Client: The target is 7,8-dihydroneopterin aldolase from Bacillota: MDKIVLKGMRFYGYHGCLPEETKNGQPFYIDAVLYLDLSNAGQSDLLSDTVDYSQVYGLIHEIVEQRIYRLIERLAAVIADQLMLQFPFSGVDITVHKPQAPVGGSCDDVYVFVERRKV

The starting nanobody is: EVQLVESGGGVVQPGGSLRLSCAASGFIFSRHLMYWYRQAAGIERELIASILYSGTTRYVDSVKGRFTISRDNSENTMYLQMNSLRAEDTGLYYCATVVNIGGLAEDVWGQGTLVTVSS

Where do they meet?

Consultant: Binder CDR2 lies against target Gln55, Gly58, Glu62, Gln86 and Phe87, while CDR1 reaches Glu62, Arg67 and Gln82. CDR3 follows the target stretch from Gln66 to Arg70. Every verdict on binding comes from a predicted interface, so structures and outcomes alike are computed, not measured. Numbering runs sequentially along each chain, without an antibody scheme.

Client: Each trial edits the best binder so far, the reference. What about S50L with R58P? Binder Ser50 hydrogen-bonds to target Gln86, and Arg58 bonds to Gln55 and rests on Phe87.

Consultant: Computed binding goes down sharply, and no reliable pose emerges. Leucine cannot keep serine's side-chain bond, and proline may distort the strand, but either edit could be responsible.

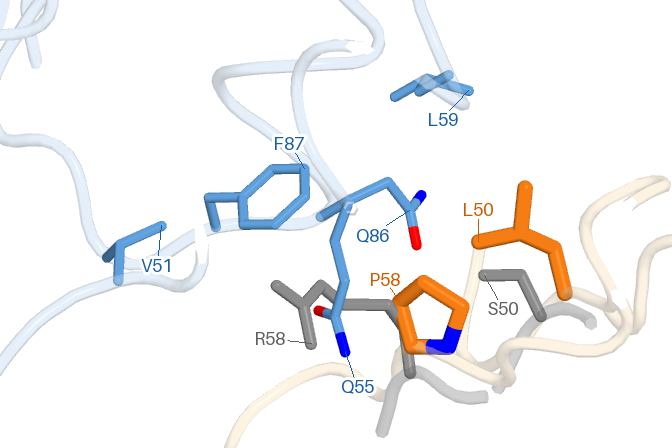
S50L and R58P near target Gln55, Gln86 and Phe87, with old side chains gray, new ones orange and target residues blue. In every panel, a dashed line is a polar contact in that particular model; only those that persist from model to model count as bonds in the text.

Client: And L33Q? Binder Leu33 has a backbone hydrogen bond to target Glu62.

Consultant: It ranks far worse, leaving the binder's placement uncertain. A backbone bond needs no particular side chain, so the loss may reflect a need for nonpolar character here.

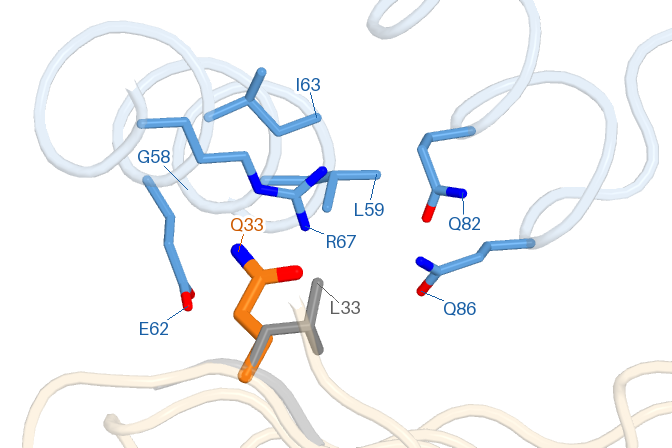
L33Q laid onto the reference pose near target Leu59, Glu62 and Ile63.

Client: What of V98L with A105F? Both old residues touch target Arg67, and Ala105 also meets Tyr69 and pairs backbones with Ile68.

Consultant: The calculation strongly disfavors the pair and settles on no dependable pose. Both side chains grow, so one or both may crowd the backbone pairing.

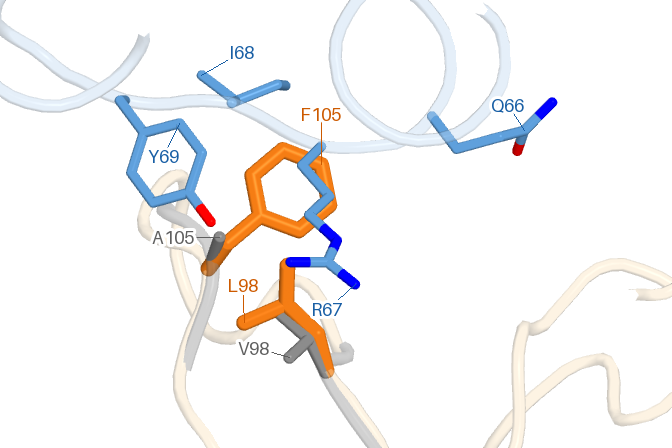
V98L and A105F laid onto the reference pose beside target Arg67, Ile68 and Tyr69.

Client: How about R31K with G103I? Binder Arg31 only grazes target Glu62 and Gln66, as Gly103 does Ile68.

Consultant: This ranks better and becomes the reference. Lys31 stays peripheral, while Ile103 packs against target Thr22 and Ile68. That added nonpolar contact is a plausible reason, though this trial does not separate the edits.

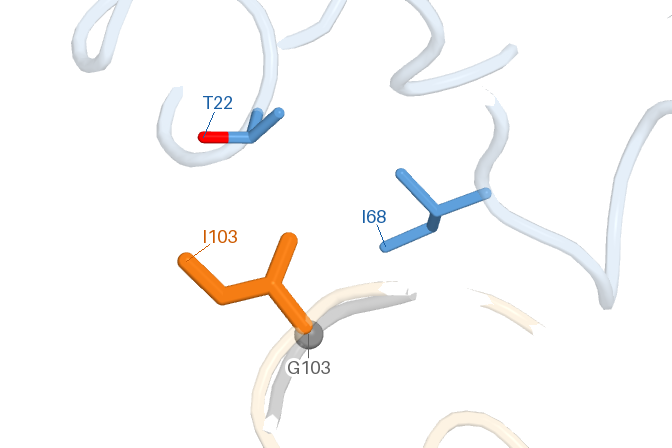
G103I beside target Thr22 and Ile68.

Client: And K31Q with V98Q? Binder Lys31 brushes target Glu62 and Gln66, and Val98 leans on Arg67.

Consultant: The variant is predicted to bind more weakly. Gln31 remains marginal, while Gln98 packs against and hydrogen-bonds to target Arg67 and Tyr69. Those extra contacts do not explain the decline; perhaps they fail to repay the cost of stripping water from an amide.

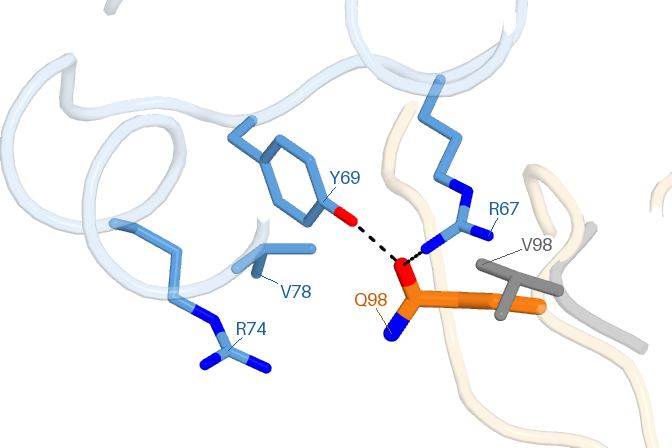
V98Q near target Arg67 and Tyr69.

Client: What does Y53S do? Binder Tyr53 lies against target Glu62 and Gln66, with a backbone bond to Glu62.

Consultant: Computed binding goes up greatly, making this the reference. Ser53 keeps the backbone bond and adds a side-chain bond to Glu62. Binder Leu52 gains contact with target Leu59, although Leu33 loses packing against Glu62. A small hydroxyl close to the backbone probably suits the carboxylate better than a bulky ring.

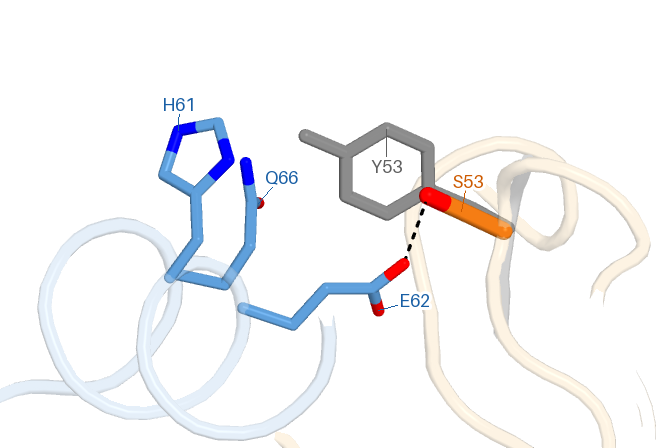
Y53S beside target His61, Glu62 and Gln66.

Client: And Y35I? Binder Tyr35 hydrogen-bonds to target Arg67 and Gln82, and packs against the latter.

Consultant: It ranks about the same, so the reference stays. Ile35 merely skims target Gln82 and Gln86. The tyrosine's bonds apparently add little, perhaps because water serves those partners equally well.

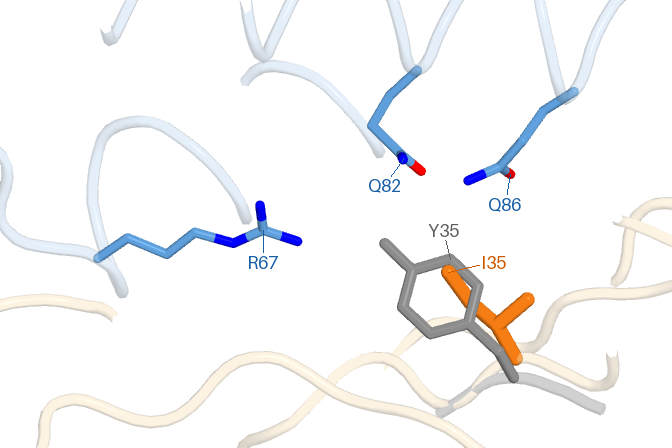
Y35I near target Arg67, Gln82 and Gln86.

Client: What about S53F, where binder Ser53 holds target Glu62 through both backbone and hydroxyl?

Consultant: It is predicted to bind much more weakly. Phe53 keeps the backbone bond and lies against target Glu62 and Gln66, as tyrosine does. Trading the hydroxyl bond for bulk is the likely cost.

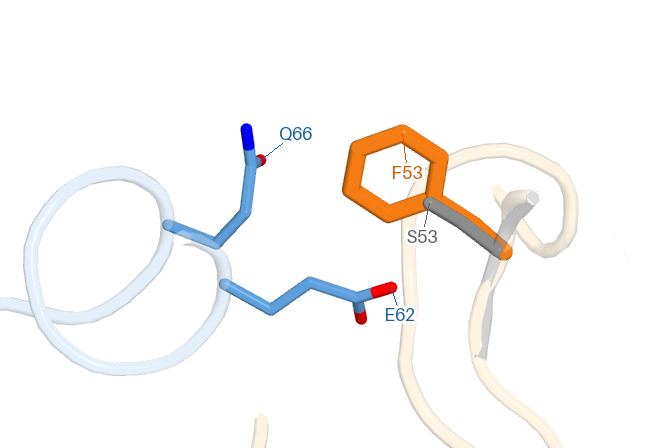
S53F beside target Glu62 and Gln66.

Client: And S53N with I103Y? Binder Ser53 bonds to target Glu62, while Ile103 sits against Thr22 and Ile68.

Consultant: That ranks far worse. Asn53 touches Glu62 without either hydrogen bond, and Tyr103 hardly meets Ile68. Both larger residues seem to fit poorly, though their shares are unknown.

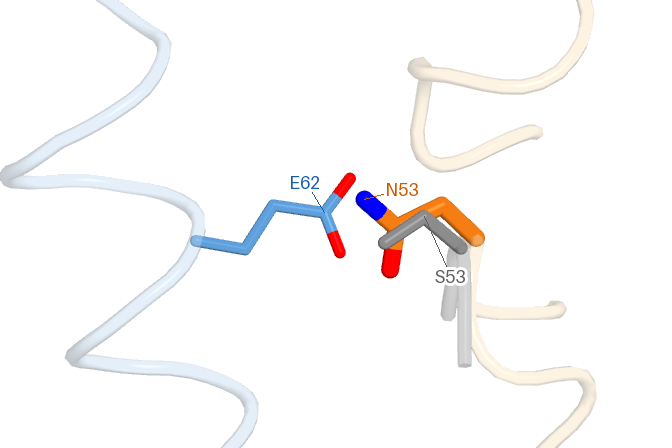
S53N beside target Glu62.

Client: How do L33K and N100E fare? Binder Leu33 has its backbone bond to target Glu62. Asn100 bonds to the backbone of target Gln66 and Ile68 and packs against Arg67 and Ile68.

Consultant: They are heavily disfavored by the calculation, with no trustworthy pose. Glutamate cannot donate hydrogen bonds as asparagine does, and lysine puts charge at a seemingly nonpolar position. Either could account for it.

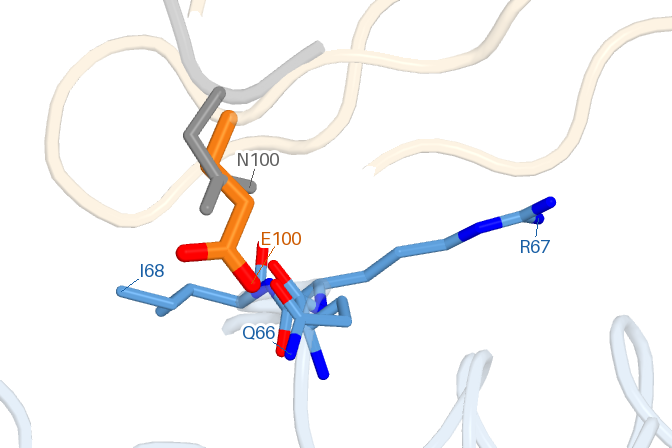
N100E laid onto the reference pose near target Gln66, Arg67 and Ile68.

Client: What of L33I with R58I? Binder Leu33 has that same Glu62 bond, and Arg58 bonds to target Gln55 and the Gln86 backbone while touching Phe87.

Consultant: The pair is predicted to bind more tightly and is carried forward. Ile33 packs against target Glu62, and Ile58 against Gln55, Gln86 and Phe87. Binder Lys31 and Ser53 gain bonds to target Gln66, and binder Ser54 gains one to Glu62. The branched nonpolar side chains may seat the loops better, but neither earns the credit alone.

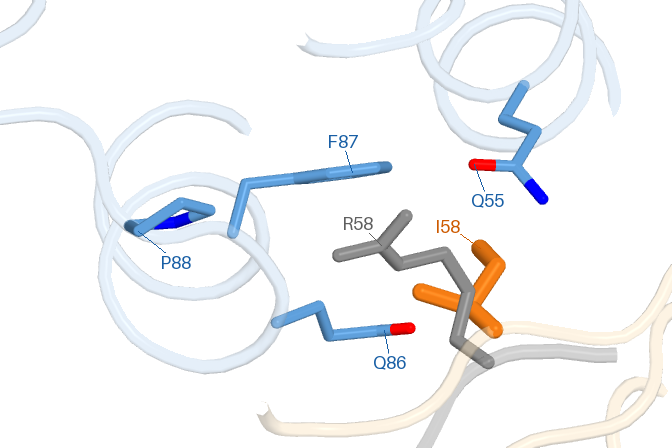
R58I among target Gln55, Gln86, Phe87 and Pro88.

Client: And Y35T with T57L? Binder Tyr35 bonds to target Arg67 and Gln82, and the Thr57 backbone bonds to Gln55.

Consultant: Computed binding is essentially unchanged, and the reference stands. Thr35 has no lasting contact, and binder Lys31 and Ser53 lose their bonds to target Gln66. Leu57 keeps the backbone bond, which probably explains the tolerance there.

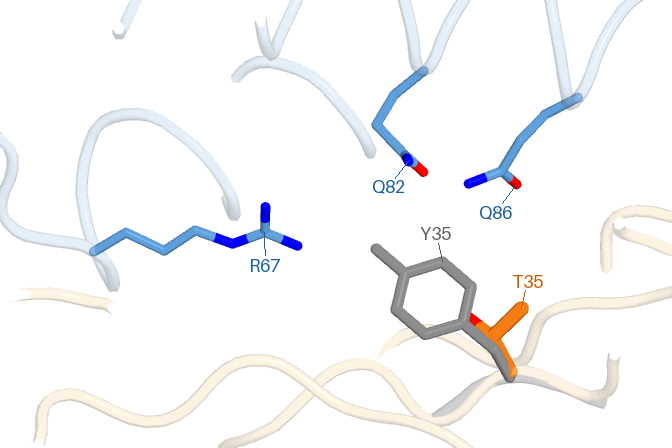
Y35T near target Arg67, Gln82 and Gln86.

Client: What about Y35F with L52M? Binder Tyr35 has those same partners, and Leu52 covers target Gly58, Leu59 and Glu62.

Consultant: Computed binding goes down. Phe35 makes only glancing contacts. Met52 additionally reaches target Gln55, but binder Ile33 and Ser54 lose interactions with Glu62, and Ser53 its bond to Gln66. Since position 35 tolerates other edits, methionine unsettling its neighbors seems the likelier cause.

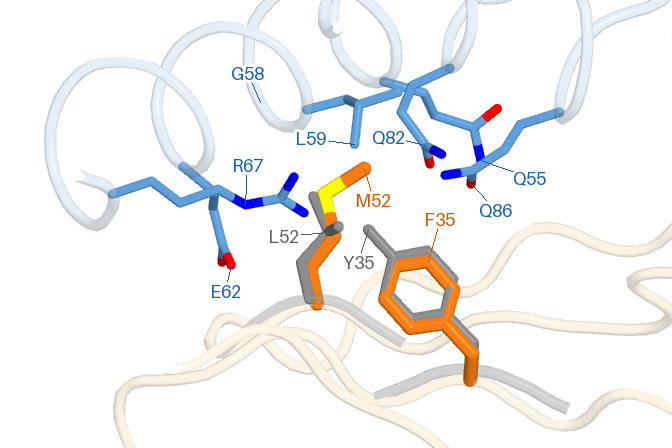
Y35F and L52M with target Gly58, Leu59, Glu62, Arg67 and Gln82.

Client: And Y35D with L104Y? Binder Tyr35 bonds to target Arg67 and Gln82, while Leu104 lies along Ile68, Tyr69 and Arg70.

Consultant: The variant ranks about level, so neither edit is kept. Tyr104 retains those contacts, adds target Thr22 and bonds to the Gly16 backbone. Asp35 only brushes target Gln86, and two bonds to Gln66 disappear, along with binder Leu52's packing against Glu62. Gains and losses may cancel, or each may matter little.

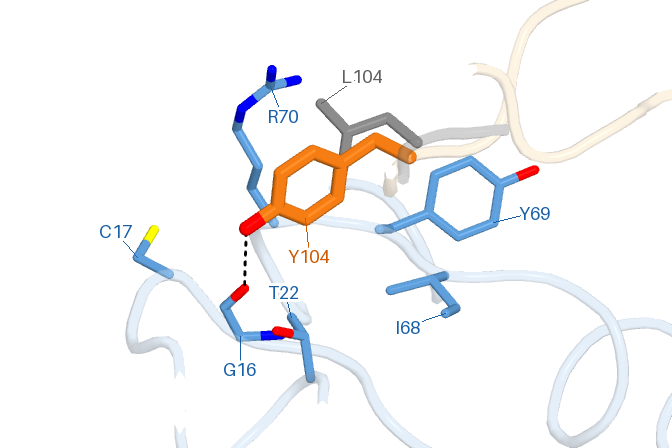
L104Y among target Gly16, Thr22, Ile68, Tyr69 and Arg70.

Client: How about Y35N with L52N? The old residues meet target Arg67 and Gln82, and Gly58, Leu59 and Glu62, respectively.

Consultant: Computed binding drops steeply. Asn35 finds no stable partner, Asn52 keeps only Glu62, and binder Ser50, Ser53 and Ser54 each lose a hydrogen bond. The likely problem is removing leucine's nonpolar cover from the target helix.

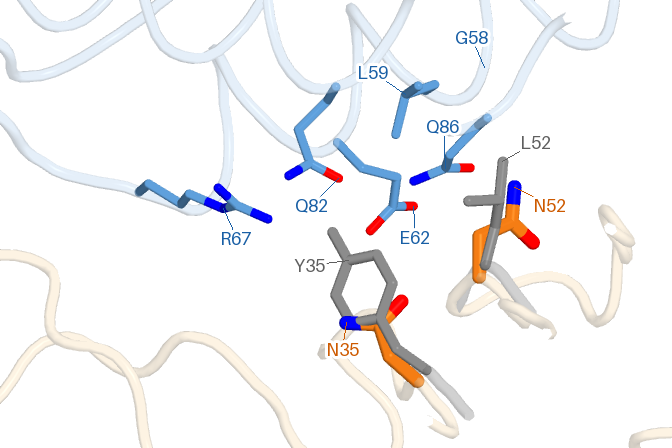
Y35N and L52N with target Gly58, Leu59, Glu62, Arg67 and Gln82.

Client: And K31R alone? Binder Lys31 bonds through its backbone to target Gln66.

Consultant: The calculation has no real preference, so lysine stays. Arg31 makes the same bond, suggesting that G103I supplies the gain in its pairing with R31K.

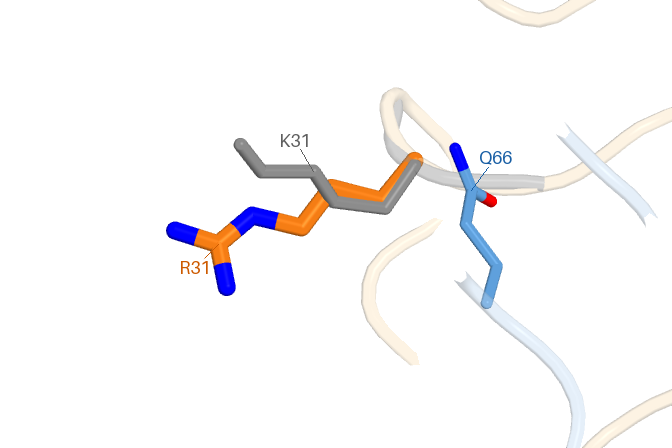
K31R beside target Gln66.

Client: What of T56L with I58Q? Binder Thr56 lightly touches target Gln55, and Ile58 rests on Gln55, Gln86 and Phe87.

Consultant: This ranks far worse. Leu56 only grazes target Ser54. Gln58 bonds to the Gln86 backbone but gives up Gln55, and two bonds to target Gln66 vanish. Position 58 may prefer nonpolar packing, although Leu56 could contribute.

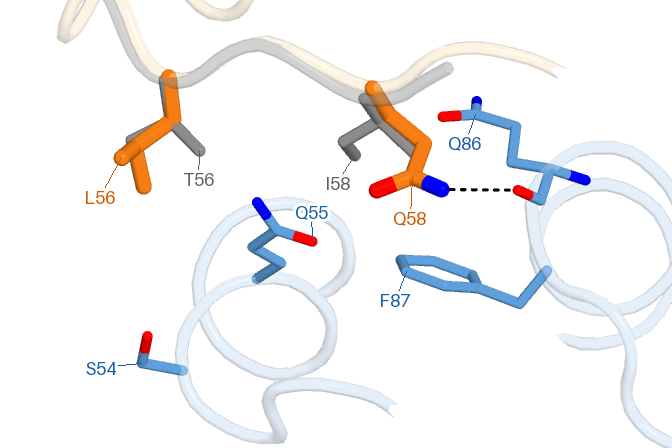
T56L and I58Q near target Ser54, Gln55, Gln86 and Phe87.

Client: And A105V? Binder Ala105 touches target Arg67 and Tyr69 and pairs backbones with Ile68.

Consultant: It is disfavored by the calculation. Val105 keeps only Tyr69, binder Lys31 and Asn100 lose their bonds to target Gln66, and Asn100 comes off Arg67. The extra bulk probably pushes CDR3 away from the target loop.

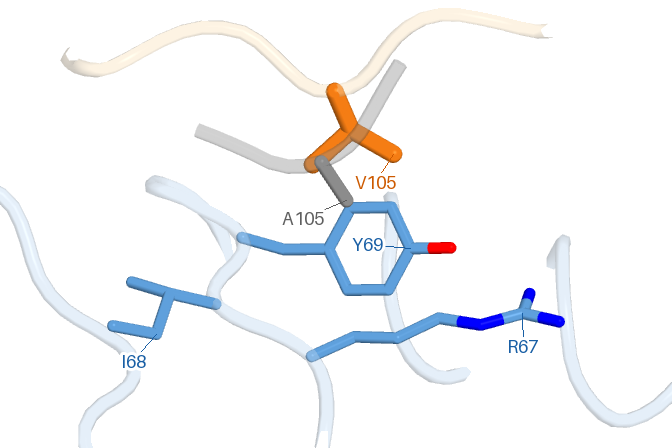
A105V beside target Arg67, Ile68 and Tyr69.

Client: Which design is best overall?

Consultant: The one carrying R31K, L33I, Y53S, R58I and G103I, which ranks far better than the start and has a confidently predicted interface: EVQLVESGGGVVQPGGSLRLSCAASGFIFSKHIMYWYRQAAGIERELIASILSSGTTIYVDSVKGRFTISRDNSENTMYLQMNSLRAEDTGLYYCATVVNIGILAEDVWGQGTLVTVSS

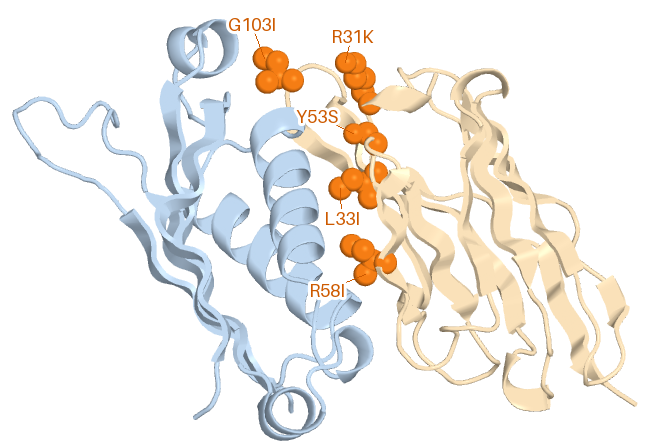
The whole complex, with the target pale blue, the binder pale orange and side chains that differ from the start as orange spheres.

Client: So what does this target want from a binder?

Consultant: Against the target helices, the predictions favor aliphatic side chains at binder positions 33, 52 and 58, with a small hydroxyl at 53 bonding to target Glu62. Along the target loop, they favor binder Ile103 against Thr22 and Ile68, and a small Ala105 that allows backbone pairing. Binder Ser50, Val98 and Asn100 look worth keeping, although the evidence for them, as for Leu52 and Ile58, comes from paired edits. Position 35 is tolerant, 31 accepts lysine or arginine, and 57 and 104 may allow change.

The predictions disfavor aromatic rings at 53, extra bulk at 105 and designs with polar replacements at 33, 52, 58 or 98. Added hydrogen bonds alone do not ensure tighter computed binding; the side chain's size and polarity also seem to need to suit the surface beneath it.